The target is bacterial desulfoferrodoxin.

Target sequence: MPERLQVYKCEVCGNIVEVLNGGIGELVCCNQDMKLMSENTVDAAKEKHVPVIEKIDGGYKVKVGAVAHPMEEKHYIQWIELLADDKCYTQFLKPGQAPEAVFLIEAAKVVAREYCNIHGHWKAEN

Starting minibinder sequence: GEIEEEVEVEAEDPSEVTVTLENEDNTWEIRFMGMPAKYLKVFLEDGKLHIEPKESEEELEELQ

In silico complex, binder last:
Amino acid sequence: MPERLQVYKCEVCGNIVEVLNGGIGELVCCNQDMKLMSENTVDAAKEKHVPVIEKIDGGYKVKVGAVAHPMEEKHYIQWIELLADDKCYTQFLKPGQAPEAVFLIEAAKVVAREYCNIHGHWKAEN
Amino acid sequence: GEIEEEVEVEAEDPSEVTVTLENEDNTWEIRFMGMPAKYLKVFLEDGKLHIEPKESEEELEELQ
């Protein structure tokens, strides 16, 4: 059963959704169940995909990753998220931008996530 | 089964589109993060949330 903050992708058309409130049942797109994009499950370079969380004055800077990920038209980080308490903060990115985002929020415990269009969903926490 | 609830989605930037569908005992809220088409039909049928890309506004409206 889909849960809040899970990300699902249609492997036919590429449609991607994030669940804000999960209902009863399943997500279907293009006549098939959508694929749950679980974090940290794809076999790819961790140094380029696992987010790095830096504490800064007034918030956090998230970089993807310890080695900067490509930001090319066919291979890039589509968004970076910061999860704190019950809130989700999202920065969408485009090819040509640096693979990073700044979040000016006060929280001791945060989880950072990012989604690579080729290599899926990745997370780290402080 | 029978379509219980339905929403038509039309947006230039679908990453900012949130859709809520609910019936008596089932509530869904989803946000589109990478929509492949400008038009989508979202509906509840047989206990599932269905998302169908549409090619045009005409195609989106035909199922009403």

Every structure and binding outcome here is a computed prediction, not a laboratory measurement.

## Variant 1: E29Y, G47Y

Problem: Are the binder replacements E29Y and G47Y a downgrade from the template, meaning the best design so far?

Solution: Yes, a predicted downgrade, so the starting design remains the template. Y29 keeps the glutamate's backbone hydrogen bonds to target L20 and N21, while loop residue Y47 gains contacts with target I24 and E26. Elsewhere, binder P36 leaves target C13 and N15, which may offset those gains.

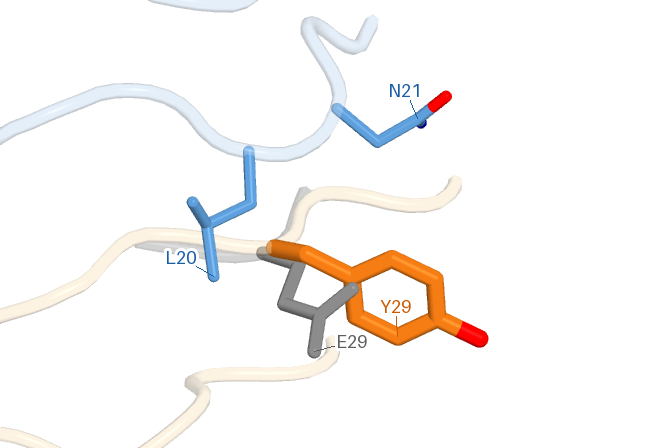
E29Y, with the old side chain gray, the new one orange, and target L20 and N21 blue. Only one of the repeated predictions is pictured each time, with dashes for its possible hydrogen bonds; some don't hold up in repeat predictions, and the text doesn't count them.

## Variant 2: K48Q, L49V

Problem: How do K48Q and L49V alter the interaction?

Solution: The predicted interaction is enhanced, and this variant becomes the template. In binder strand 5, Q48 trades lysine's contact with target V28 for G25 and E26, hydrogen-bonding to the latter's backbone. V49 preserves the backbone pairing with target E26 and V28 and still rests against L27. Valine generally suits strands, but neither replacement can be credited alone.

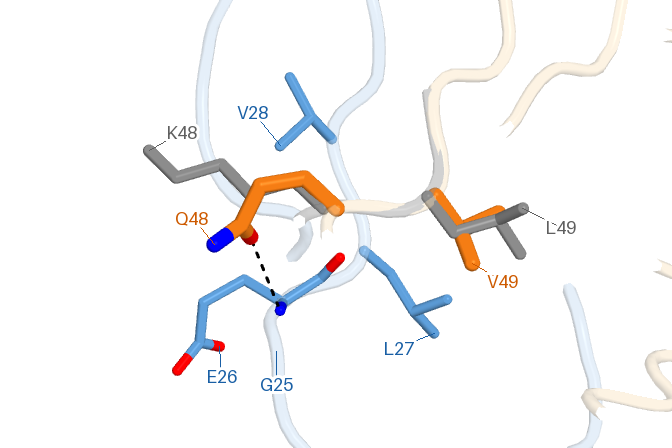
L49V and K48Q beside target G25, E26, L27 and V28.

## Variant 3: E16K, F32S, P53R

Problem: Does binding survive E16K, F32S and P53R intact?

Solution: No, predicted binding weakens sharply, and the template stays. In binder strand 3, S32 loses phenylalanine's packing against target V17. Loop residue R53 keeps target C13 but loses C30, and binder position 16 has no lasting contact either way. Reduced nonpolar packing is a plausible cause.

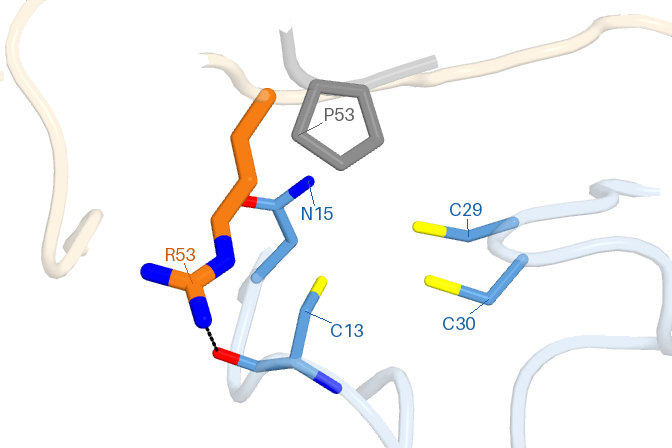
P53R near target C13, N15, C29 and C30.

## Variant 4: W28Q, P36L, G47A

Problem: What is the effect of W28Q, P36L and G47A on binding?

Solution: Negative. The predicted loss is large, and the variant, which cannot be placed reliably, is dropped. In the template, W28 lies across target P2, G22, G23, G25 and L27. Glutamine probably cannot cover this glycine-rich surface as a broad ring does, though both loop replacements may also contribute.

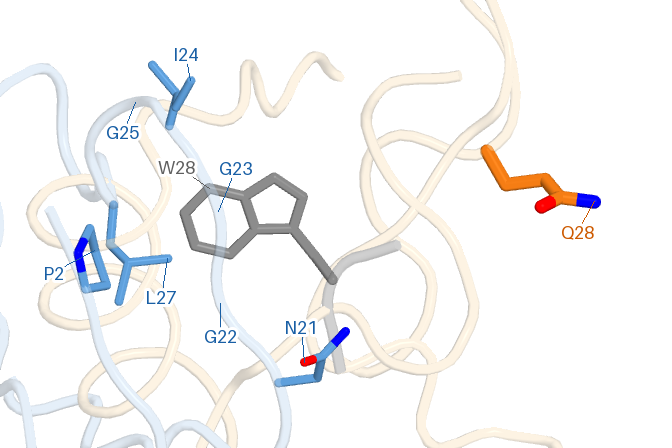
W28Q laid onto the template's pose, near target P2, G22, G23, G25 and L27.

## Variant 5: E29A, G34R, Q48K

Problem: Do E29A, G34R and Q48K compromise binding?

Solution: Yes, modelled binding is badly compromised, so the template stands. A29 retains its contacts with target L20 and N21, and K48 shifts back to target V28. R34 touches target I16 but loses glycine's backbone hydrogen bond to it, while binder P36 leaves target G14 and N15. That end of the binder strand may be loosening.

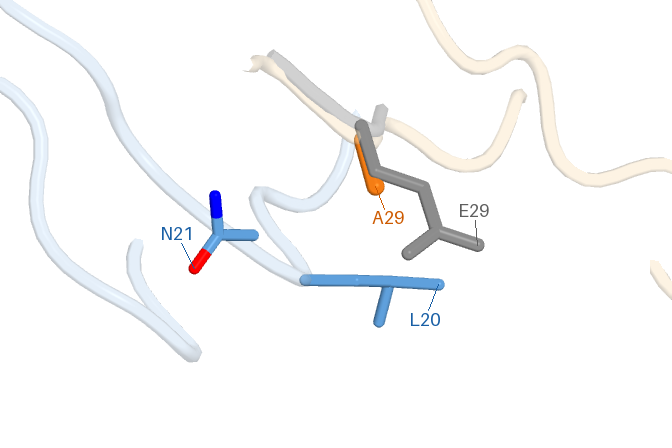
E29A beside target L20 and N21.

## Variant 6: S15E, I30E, R31E

Problem: Does the variant with S15E, I30E and R31E enhance binding?

Solution: No, it greatly reduces predicted binding, yields no trustworthy complex and is discarded. The template's R31 forms salt bridges with target E18 and E81, which would likely repel a glutamate. The other replacements also put charge near nonpolar groups: binder S15 lies against target F92, and binder I30 near target V17 and V19.

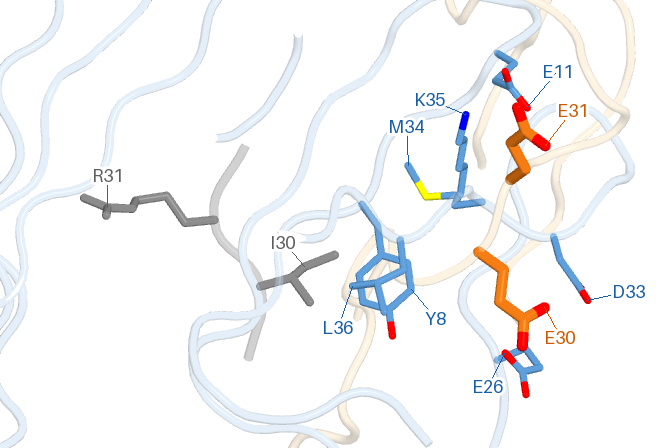
R31E and I30E laid onto the template's pose, with target Y8, E11, E26, D33, M34, K35 and L36.

## Variant 7: M33Q, L40E

Problem: Should M33Q with L40E be considered a downgrade?

Solution: Yes, a large predicted downgrade, and neither is kept. Binder M33 nestles among target I16, V17, E18, W79 and F92. Glutamine adds a hydrogen bond to target E18 but stops packing against I16 and V17, suggesting a poor match for this largely nonpolar patch. Binder E40 also loses leucine's faint contact with target N15.

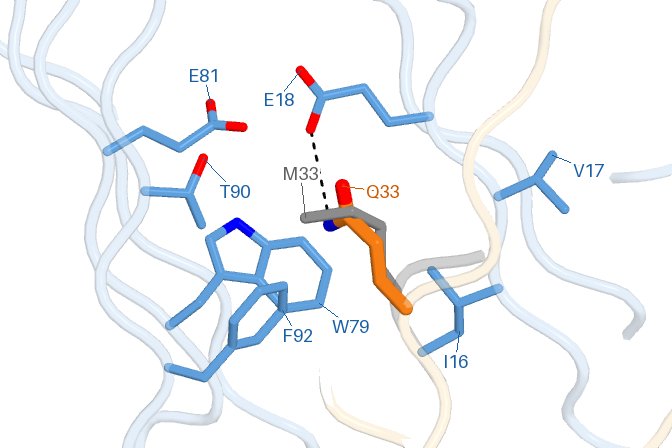
M33Q among target I16, V17, E18, W79 and F92.

## Variant 8: G47L, V49Q

Problem: What do G47L and V49Q do to the interaction?

Solution: The computed interaction is greatly diminished, and the template is unchanged. Without a dependable bound structure, the cause is uncertain. Glutamine may fit poorly where binder V49 meets the nonpolar target L27, or leucine may restrict the binder loop beside target I24 and G25.

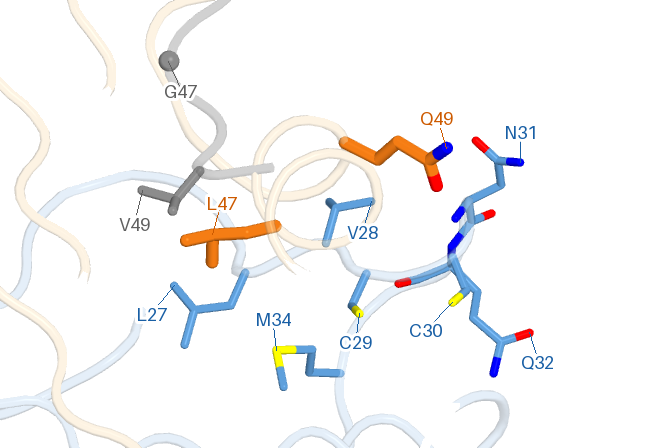
V49Q and G47L laid onto the template's pose, with target L27 through Q32 and M34.

## Variant 9: T18I, E45Q, V49L

Problem: Does binding come through T18I, E45Q and V49L intact?

Solution: Yes, predicted binding is about the same, so the template stays. L49 reproduces valine's backbone bonds and its packing against target L27. I18 makes fuller contact with target L20 than threonine does, without evident net benefit, and binder position 45 still has no steady partner.

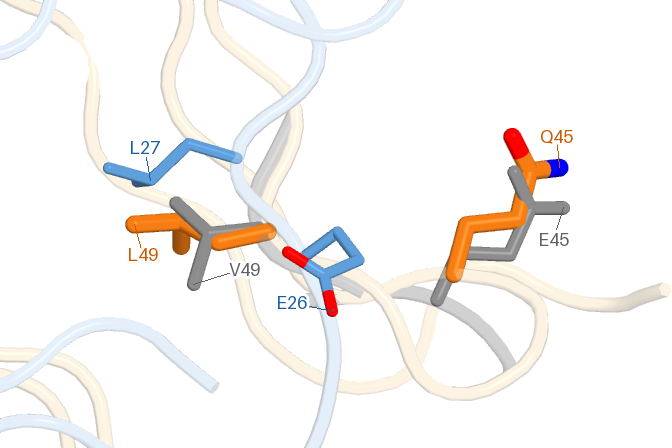
V49L and E45Q, with target E26 and L27.

## Variant 10: E29F, I30V, M33R

Problem: Which word describes the effect of E29F, I30V and M33R?

Solution: Negative, by a wide predicted margin. No convincing complex emerges, and these strand 3 replacements are dropped. M33R brings charge to the site where methionine meets target I16, W79 and F92. That is a plausible problem, but its effect cannot be separated from the other changes.

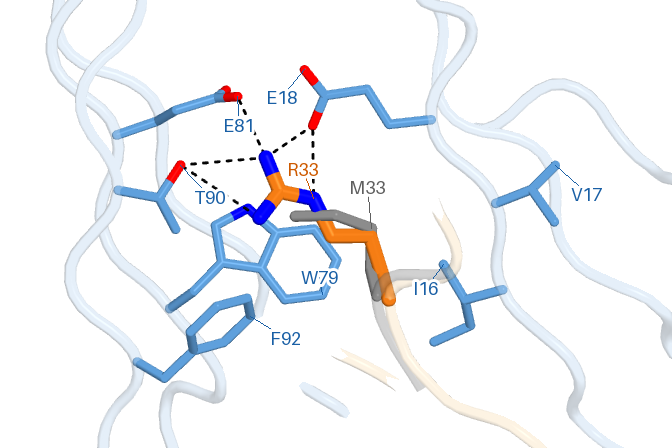
M33R with target I16, V17, E18, W79 and F92.

## Variant 11: S15D, P36V, V49E

Problem: Is binding compromised by S15D, P36V and V49E?

Solution: Yes, severely in the prediction, so the template holds. The variant's placement is unresolved, leaving only the old contacts as clues. Acids replace binder residues that touch target F92 and L27, where burying charge would be costly, and valine removes the rigid proline beside target G14 and N15.

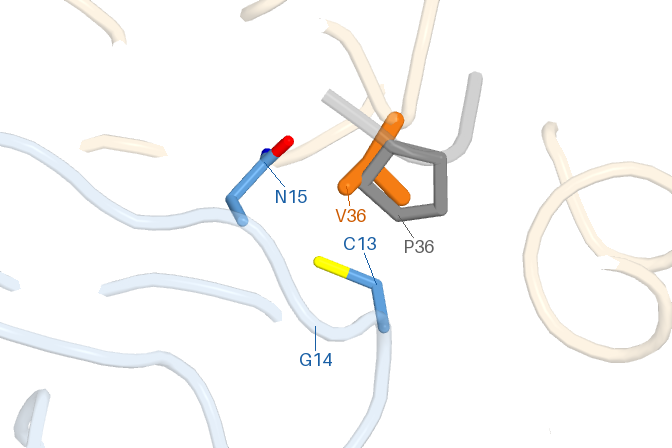
P36V near target C13, G14 and N15.

## Variant 12: F32M, P36L

Problem: Do F32M and P36L enhance binding?

Solution: No, they reduce predicted binding and are not kept. M32 still reaches target V17, but L36 gives up target G14 and N15 and only grazes C13. Binder P53 also loses target C30. Both replacements are nonpolar, so shape or rigidity seems to matter at one or both positions.

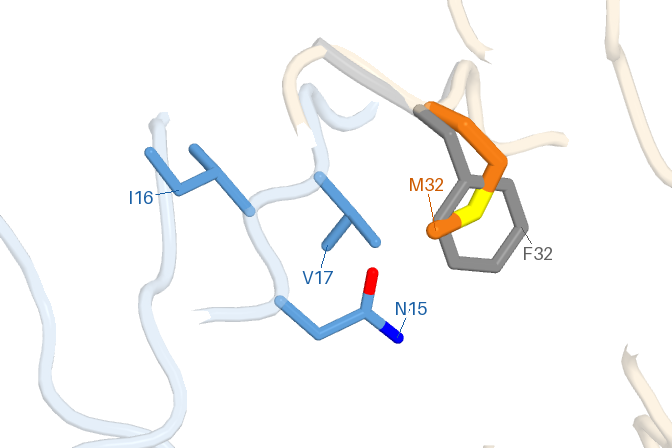
F32M beside target N15, I16 and V17.

## Variant 13: E16R, F32R, P53K

Problem: Is the variant with E16R, F32R and P53K a downgrade?

Solution: Yes, a steep predicted downgrade, leaving the template in place. R16 gains target F92, but R32 exchanges packing against target V17 for a hydrogen bond to N15. K53 loses target C30 and scarcely reaches C13. As in variant 3, polar replacements for binder F32 and P53 appear to sacrifice useful packing.

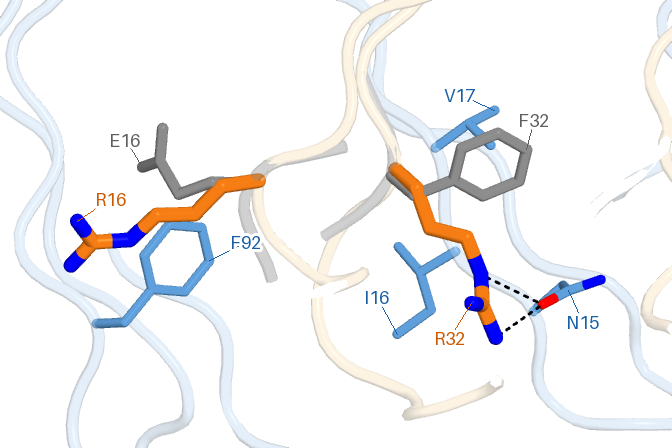
F32R and E16R with target N15, I16, V17 and F92.

## Variant 14: R31I, Q48S, I51V

Problem: How does the interaction change with R31I, Q48S and I51V?

Solution: The modelled interaction is diminished, and the template remains. I31 keeps the backbone bond to target E18 but loses arginine's salt bridges to target E18 and E81 and hydrogen bond to T90. This may explain the decline, since S48 still bonds to target E26 and V51 retains isoleucine's contacts with target V28 and C29.

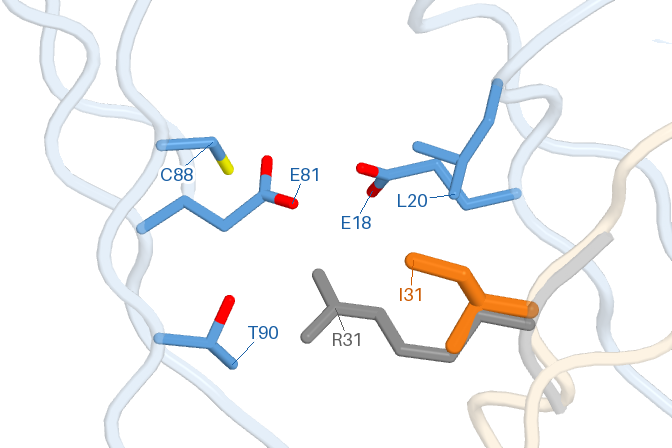
R31I among target E18, L20, E81, C88 and T90.

## Variant 15: M33F, G34W, P36H

Problem: Does binding stay intact after M33F, G34W and P36H?

Solution: No, it is predicted to weaken, so the variant is set aside. F33 keeps most of methionine's partners but loses target V17. W34 adds packing along target G14, N15 and I16, while H36 hydrogen-bonds to target C13 and N15. These contacts do not readily explain the decline.

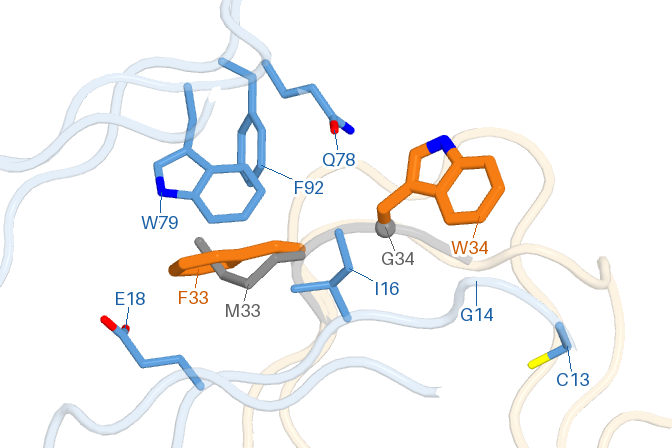
M33F and G34W near target G14, I16, E18, W79 and F92.

## Variant 16: E8N, G34E, Q48K

Problem: How do E8N, G34E and Q48K affect binding?

Solution: Positively, according to the prediction, and all three enter the template. E34 keeps the backbone bond to target I16, adds packing there and hydrogen-bonds to target Q78. K48 forms a salt bridge with target E26, while binder position 8 has no steady contact before or after. Binder I51 also gains a backbone bond to target C30. Variant 5 shares Q48K yet fares poorly, hinting that E34 matters without isolating it.

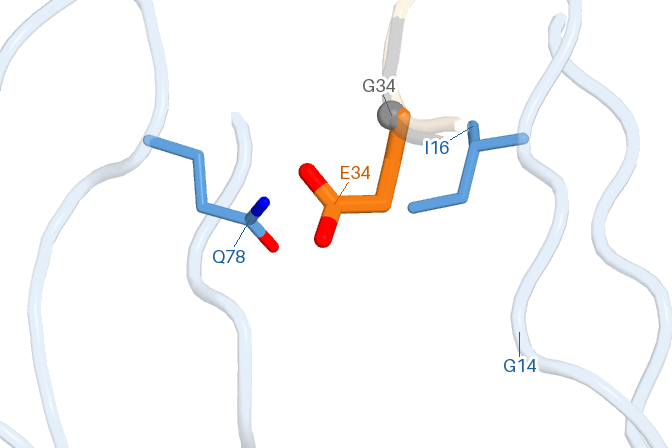
G34E beside target G14, I16 and Q78.

## Variant 17: N26V, K48Y

Problem: Do N26V and K48Y compromise binding?

Solution: No, predicted binding is essentially unchanged, and the template is retained. Y48 loses the salt bridge but lies along target G25, E26 and V28, so ring packing may compensate. Binder position 26 only skims the target loop around G23 with either side chain.

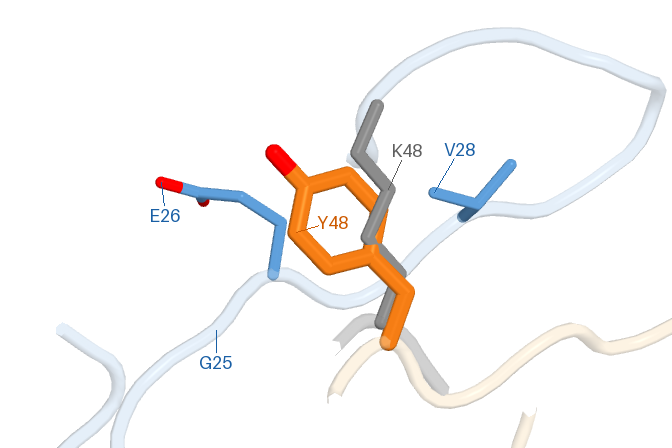
K48Y against target G25, E26 and V28.

## Variant 18: T27Y, V49L

Problem: Does T27Y with V49L enhance binding?

Solution: No, computed binding is about the same, and neither is adopted. Y27 adds packing against target N21 and a backbone bond to G23, while L49 matches valine's contacts. Binder K48 loses its salt bridge to target E26, so gains and losses may cancel.

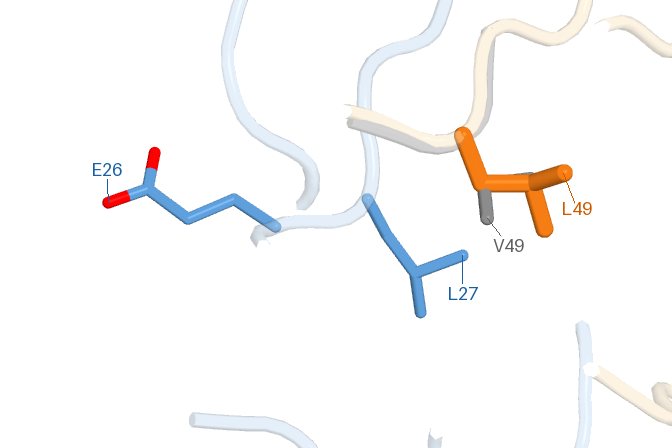
V49L beside target E26 and L27.

## The resulting design

Variant 16 is the best overall, with far better predicted binding than the start and a confidently modelled interface. Its net replacements are E8N, G34E and L49V, since position 48 returns to lysine.

Final sequence: GEIEEEVNVEAEDPSEVTVTLENEDNTWEIRFMEMPAKYLKVFLEDGKVHIEPKESEEELEELQ

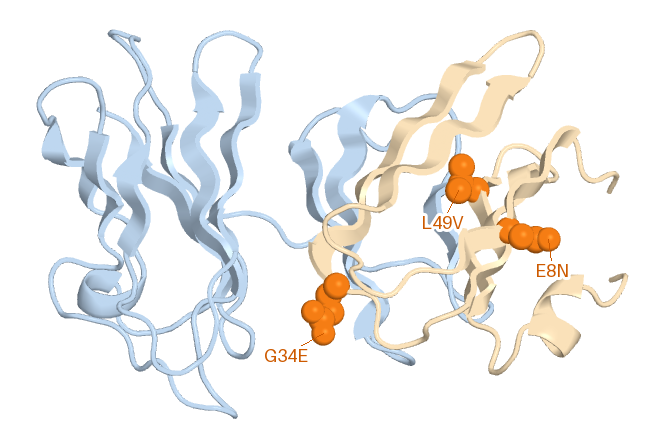
The final complex, with the target pale blue, the binder pale orange and side chains that differ from the start as orange spheres.

## What this target wants

The predictions favor a binder that pairs backbone to backbone along two target stretches: strand 3 with I16 through N21, and strand 5 with E26 through C30. Side-chain preferences are inferences, because the replacements come in groups.

On the binder, the favored packing comes from a broad aromatic at 28, phenylalanine at 32, methionine at 33, valine or leucine at 49, and prolines at 36 and 53. Favored polar residues are arginine at 31, hydrogen-bonded to target T90, and glutamate at 34, reaching target Q78. Binder position 48 is more permissive, accepting lysine, glutamine or tyrosine.

The predictions disfavor variants that put polar or charged side chains at binder 28, 32, 33 or 49, place acids at 30 and 31, or replace either proline or G47. Extra contacts from bulky residues do not reliably improve predicted binding.